User: The target is side tail fibre-repeat-2 of Stf, from bacteriophage lambda.

Target sequence: MTTYYVNELSGLYSLPVVKPSATTGVGGRLRRYSGSITLNTQTTADTIVVAQIPAGADFAFGVITSSVSLGTSTVAIGYAGATGAYRAAATFTATDTPTPFGVTAAVKAAPLLTEQQVFITIGVASLPASGTLVVDLYFANV

Starting binder: GDDDDDEGSADDARLSRAADLFIEFVRENFGAKAVKPFVAQLIANMQDSAKDRKRFAKIAKRKLKKQ

Model: All structures and binding effects here are computed estimates, untested by experiment.

User: The binder's Ala18, in helix 1, rests against the target's Ala60 and Val107. What's the predicted effect of A18H on binding?

Model: Negative, and strongly so. No reliable bound arrangement emerges. Histidine probably brings polar atoms into a greasy spot that offers them no partners.

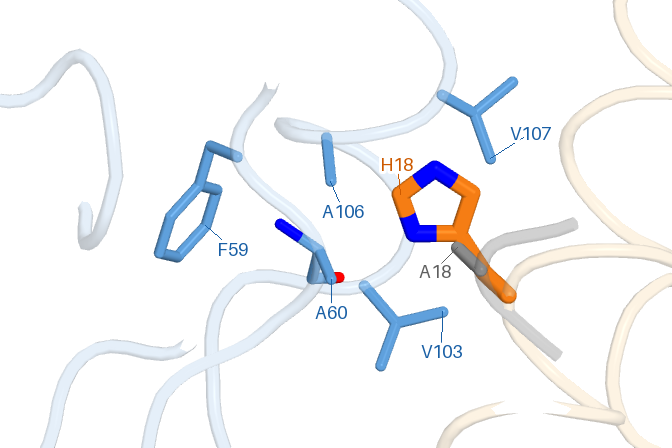
A18H near the target's Ala60 and Val107, with the old side chain gray, the new one orange and target residues blue. Here and below, any dashes link polar atoms that lie close in one sampled model; the text counts only contacts that most of the models share.

User: Does A18Q, at that same alanine, weaken or strengthen the association?

Model: It is predicted to weaken it greatly, again leaving the binder's placement uncertain. Burying an amide against Ala60 and Val107 likely costs hydrogen bonds to water that nothing replaces.

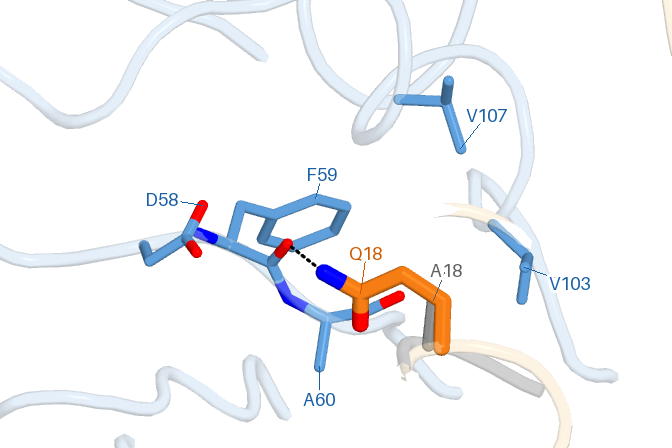
A18Q with the target's Phe59, Ala60 and Val107.

User: The binder's Phe38, in helix 2, only grazes the target's Pro98 and Pro100. I'm worried F38M might wreck binding. Should I be?

Model: No, it should enhance it, and this variant becomes the running best. Methionine grazes the same prolines. Elsewhere, the binder's Leu21 and Glu24 gain contact with the target's Val26, while the binder's Arg14 and Gln47 lose hydrogen bonds to the target backbone. The contacts don't clearly explain the gain.

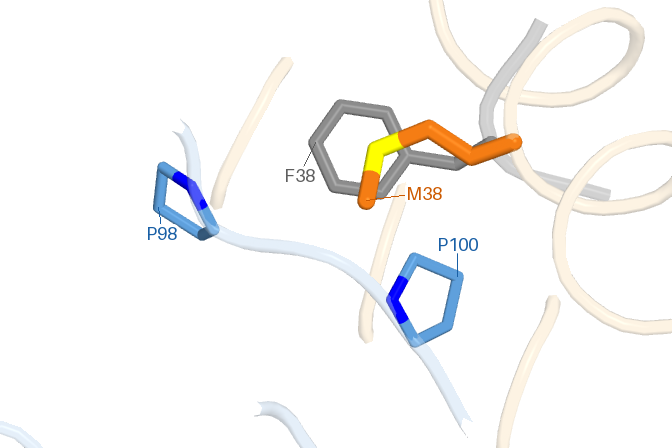
F38M beside the target's Pro98 and Pro100.

User: Asp11, in the binder's helix 1, forms a salt bridge with the target's Lys108. Would you expect D11L to destabilise the complex?

Model: Yes, it is likely destabilised severely, with no dependable docking. Leucine cannot pair with lysine's positive charge, which suggests that the salt bridge helps position the helix.

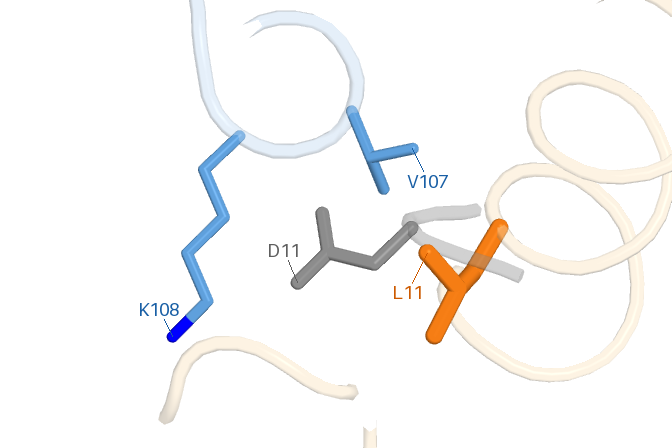
D11L near the target's Val107 and Lys108.

User: The binder's loop residue Gln47 now just brushes the target's Ala88 and Gly102. Is Q47G predicted to improve on the running best?

Model: Yes, an improvement, and it is carried forward. Gly47 makes a backbone-to-backbone hydrogen bond with Gly102, and the binder's Arg14 regains its bond to the target's Lys108 backbone. Glycine's flexibility may let the loop settle against the target more comfortably.

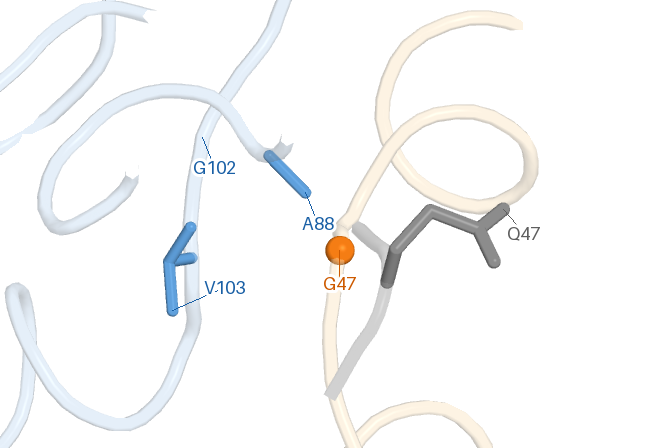
Q47G with the target's Ala88, Gly102 and Val103.

User: Next door, the binder's Asp48 touches the target's Val103 and hydrogen-bonds to Thr104 and the backbone of Thr104 and Ala105. Might D48M be expected to bind more poorly?

Model: Yes, much poorer binding is expected. Met48 finds no lasting contact. Aspartate probably caps the start of the target's helix, accepting hydrogen bonds from exposed backbone NH groups, a job methionine does badly.

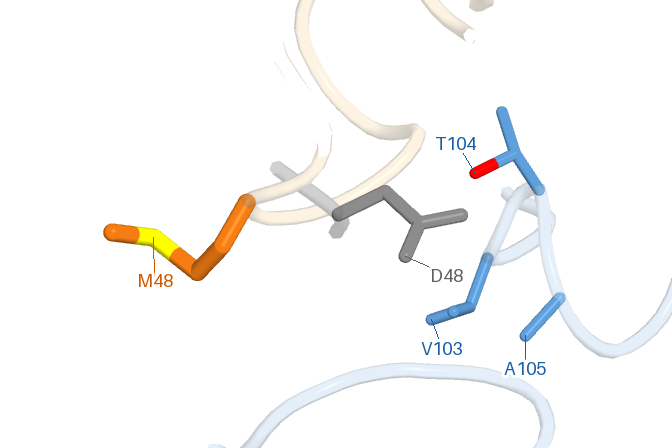
D48M by the target's Val103, Thr104 and Ala105.

User: Gln41, in the binder's helix 2, lies against the target's Pro100. What does Q41E do to predicted binding?

Model: Neutral, so the running best stands. Glu41 keeps Pro100 and also reaches the target's Thr99. The side chains are similar in shape, and the new charge forms no salt bridge with the target, which may be why little changes.

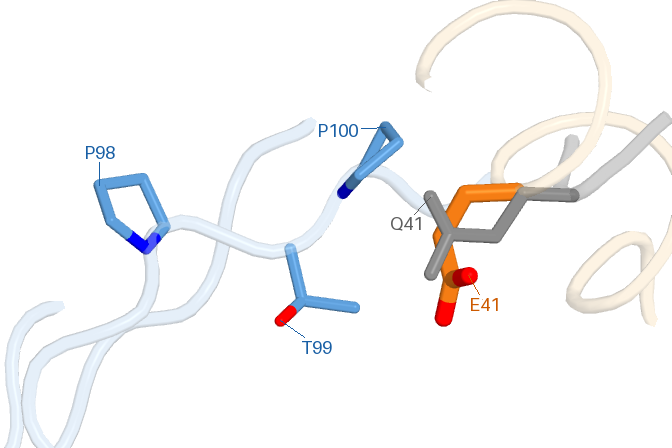
Q41E alongside the target's Thr99 and Pro100.

User: The binder's Phe25, in helix 1, contacts the target's Thr24, Phe61, Val63 and Tyr138. Does F25H strengthen or weaken the association?

Model: It is predicted to do neither, and is not kept. His25 holds on to Phe61 and Tyr138 and hydrogen-bonds to the tyrosine, but loses Thr24 and Val63. The new bond plausibly offsets the reduced packing.

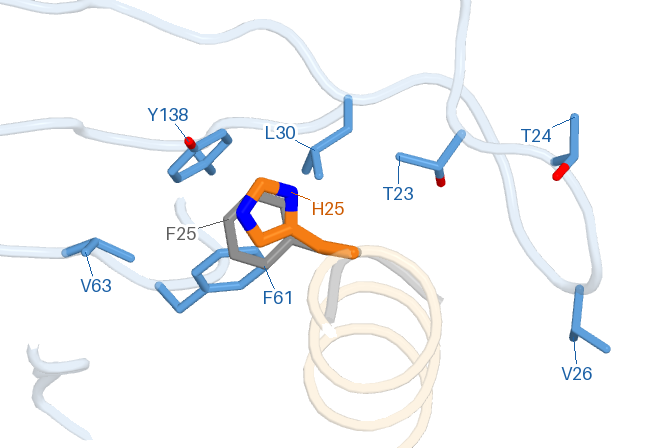
F25H among the target's Thr24, Phe61, Val63 and Tyr138.

User: F22E+F25L changes that same Phe25 along with the binder's Phe22, which sits on the target's Phe61 and Pro100. Should I worry about binding?

Model: Yes, it is predicted to worsen drastically, and no convincing complex forms. Both rings leave the target's Phe61, and a charge arrives on a hydrophobic surface. Either mutation could be responsible, since neither appears alone.

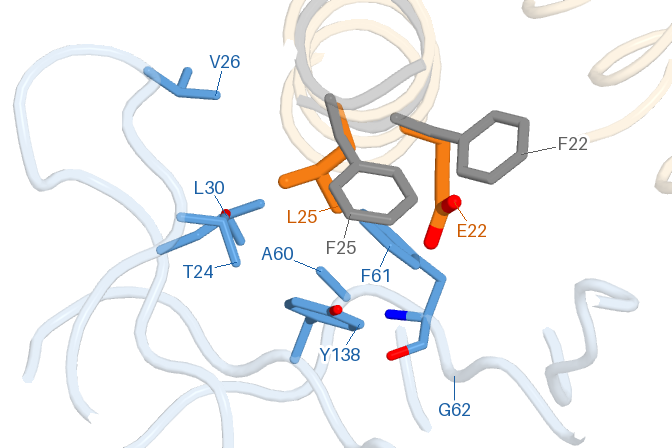
F22E+F25L laid onto the earlier design's pose, near the target's Phe61 and Tyr138.

User: The binder's Leu15, in helix 1, meets the target's Thr104, Val107 and Lys108, and its Gln41 meets Pro100. Would you expect L15F+Q41E to destabilise the complex?

Model: No, the complex is likely stabilised, and both mutations join the running best. Phe15 touches the same residues as leucine, Glu41 adds Thr99, and the binder's Asp52 now nestles against Lys108. Since Q41E alone is neutral, L15F probably supplies the gain, perhaps by covering the target's helix more fully.

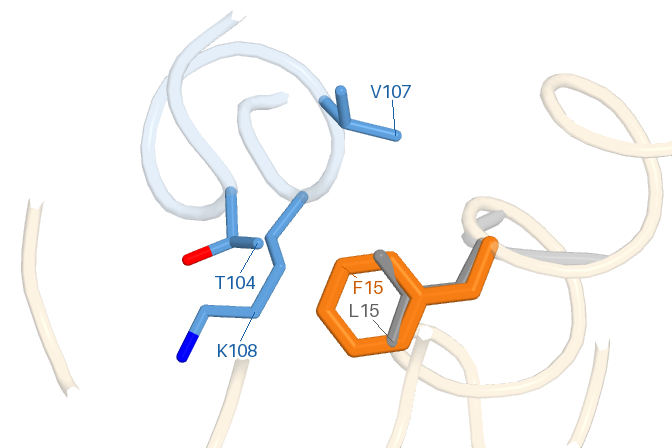
L15F against the target's Thr104, Val107 and Lys108.

User: Take that Phe15, on Thr104, Val107 and Lys108, and the binder's Glu28, which hydrogen-bonds to the target's Val26 backbone. Is F15M+E28W a predicted improvement?

Model: No, a step backward. Met15 retains only Lys108, and Trp28 merely skims the target's Gly25, without the hydrogen bond. Both losses could matter, and this variant cannot separate them.

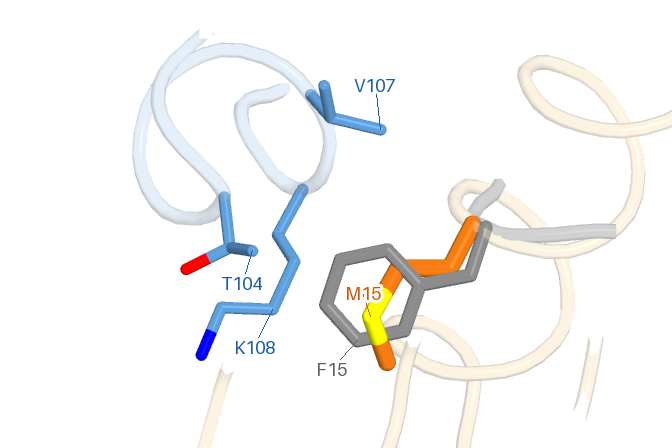
F15M with the target's Thr104, Val107 and Lys108.

User: The binder's Arg14, in helix 1, forms a salt bridge with the target's Asp58 and hydrogen-bonds to the backbone of Lys108 and Ala109. Its Leu42, in helix 2, rests on the target's Pro100 and Phe101. Might R14V+L42V bind more poorly?

Model: Yes, far poorer binding is expected, with no trustworthy placement. Valine lacks arginine's reach, charge and side-chain hydrogen bonding, and it is shorter than leucine. Both helices may lose their grip, though the blame can't be divided.

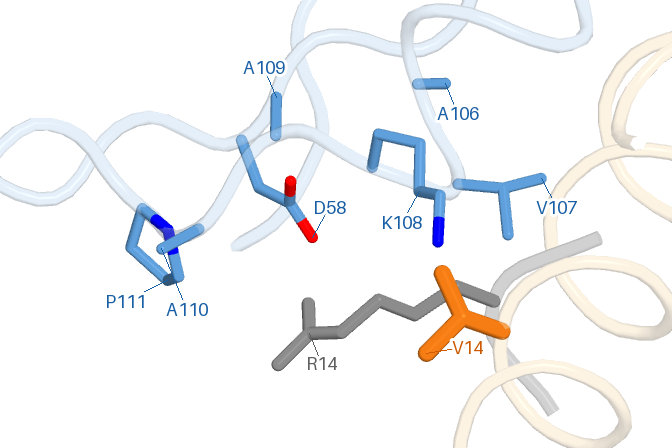
R14V near the target's Asp58, Lys108 and Ala109.

User: Asp52, in the binder's helix 3, touches the target's Thr104 and forms a salt bridge with Lys108. What's the predicted effect of D52A?

Model: Negative, by a wide margin. The binder has no well-defined position on the target. Together with D11L, this suggests that Lys108 needs both of its acidic partners.

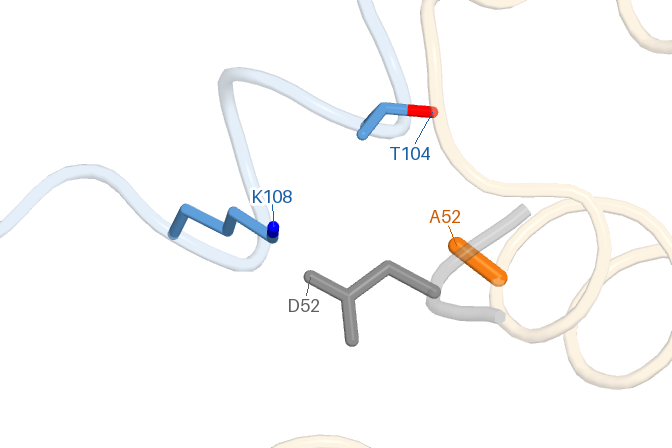
D52A beside the target's Thr104 and Lys108.

User: Back to the binder's Phe15, on the target's Thr104, Val107 and Lys108. Does F15M alone weaken or strengthen the association?

Model: It weakens it in the predictions. Met15 again keeps only Lys108, and the binder's Asp52 loses its packing against that lysine. So F15M is enough for a setback without E28W, probably because a slim, flexible chain covers this patch less well than a ring.

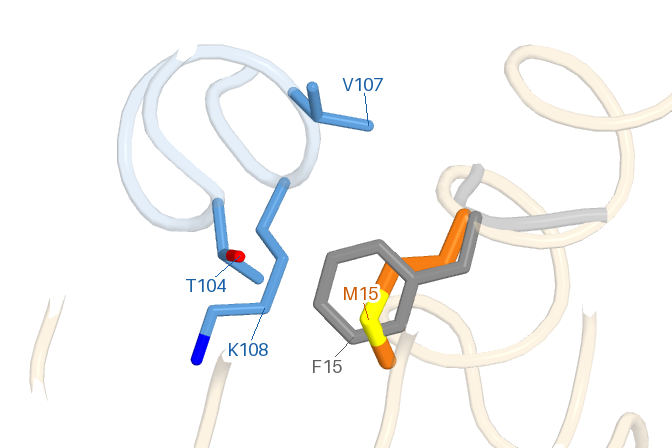
F15M near the target's Thr104, Val107 and Lys108.

User: The binder's Glu24, in helix 1, leans on the target's Val26. Am I right to fear that E24P might wreck binding?

Model: Yes, binding is predicted to worsen sharply. Pro24 makes no persistent contact, and the distant Asp48 of the binder loses its bond to the target's Thr104 backbone. Proline lacks the backbone NH that a helix relies on, so it may distort helix 1 and shift the whole interface.

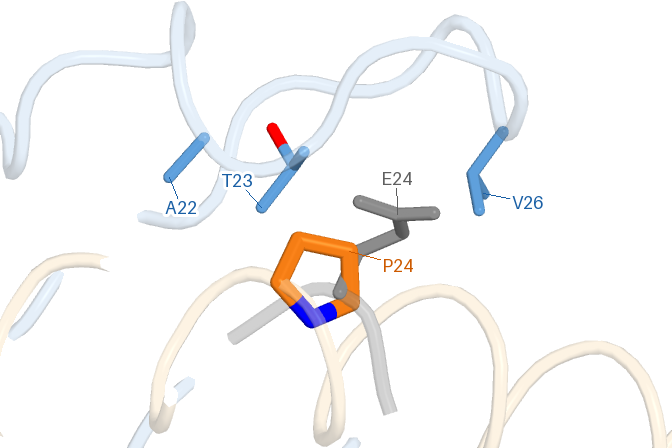
E24P with the target's Ala22, Thr23 and Val26.

User: Arg17, also in the binder's helix 1, forms a salt bridge with the target's Asp58 and touches Ala140. Would you expect R17N to destabilise the complex?

Model: No, stability likely stays about the same, and the running best is unchanged. Asn17 has no consistent contact with the target. This salt bridge seems dispensable, perhaps because the binder's Arg14 still pairs with Asp58.

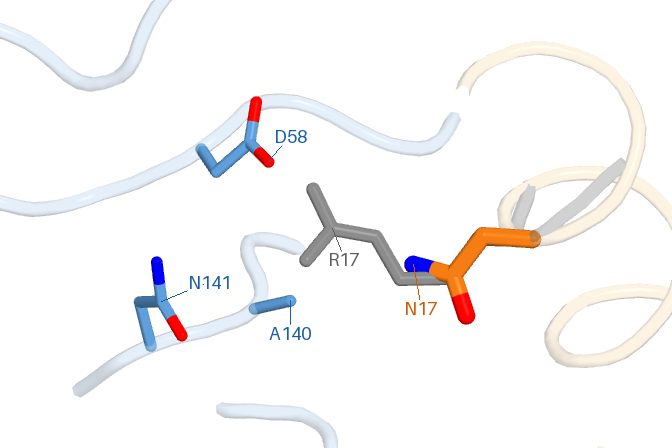
R17N near the target's Asp58, Ala140 and Asn141.

User: The binder's loop residue Met46 lies against the target's Thr104. Is M46D predicted to be an improvement on the running best?

Model: No, a large step backward. Asp46 does hydrogen-bond to Thr104 and to the target backbone from Gly102 to Thr104. But the binder's Asp11 loses its salt bridge to Lys108, and its Arg14 loses the bond to that lysine's backbone. The new bonds may pull the binder out of register, and burying a carboxylate is probably costly too.

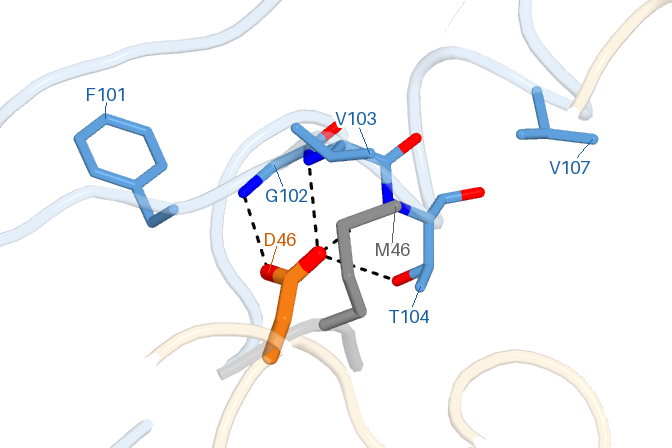
M46D beside the target's Phe101, Gly102, Val103 and Thr104.

User: The binder's Ala18 now touches just the target's Ala60. Might A18L be expected to bind more poorly?

Model: No, binding should be similar, and the mutation is not kept. Leu18 reaches the target's Phe61 and Val107, while the binder's Arg14 trades its backbone hydrogen bond from Lys108 to Val107. Since leucine fits, histidine and glutamine probably suffer more from polarity than from size.

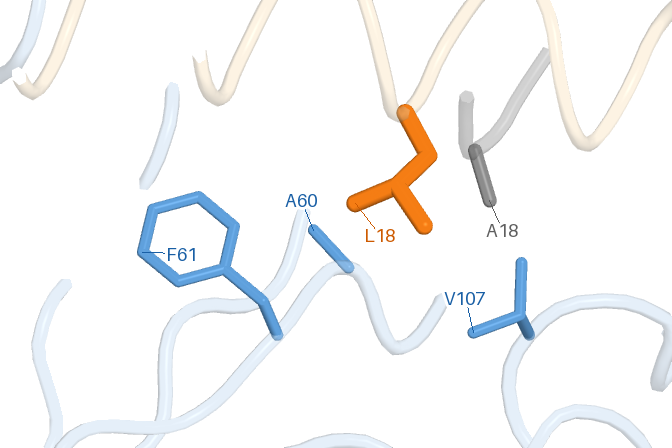
A18L with the target's Ala60, Phe61 and Val107.

User: Which design is best overall?

Model: The one carrying L15F+F38M+Q41E+Q47G. It is predicted to bind far better than the starting binder, with a confidently modelled interface.

Final binder: GDDDDDEGSADDARFSRAADLFIEFVRENFGAKAVKPMVAELIANMGDSAKDRKRFAKIAKRKLKKQ

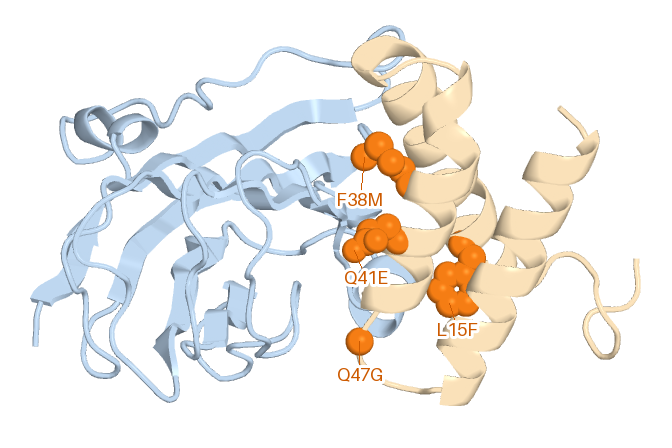
The whole final complex, with the target pale blue, the binder pale orange and side chains that differ from the start as orange spheres.

User: What does this target want from a binder?

Model: The predictions favor a binder built around the target's short helix from Thr104 to Lys108. The binder's Asp11 and Asp52 pair with Lys108, its Asp48 caps the helix, and its position 15 covers the helix face, seemingly best with phenylalanine. In the binder's loop, glycine is favored at 47 and methionine over aspartate at 46.

On the neighboring hydrophobic surface, around the target's Ala60, Phe61 and Pro100, the predictions favor a nonpolar residue at binder position 18 and accept either phenylalanine or histidine at 25. The binder's Arg14, Phe22 and Leu42 look worth keeping, though each is changed only alongside another mutation. Methionine is preferred to phenylalanine at 38 for unclear reasons, while 17 and 41 tolerate the swaps tried.

The predictions argue against removing the key aspartates, placing polar groups at 18, putting proline in the middle of helix 1, or adding hydrogen bonds at the expense of the contacts with Lys108.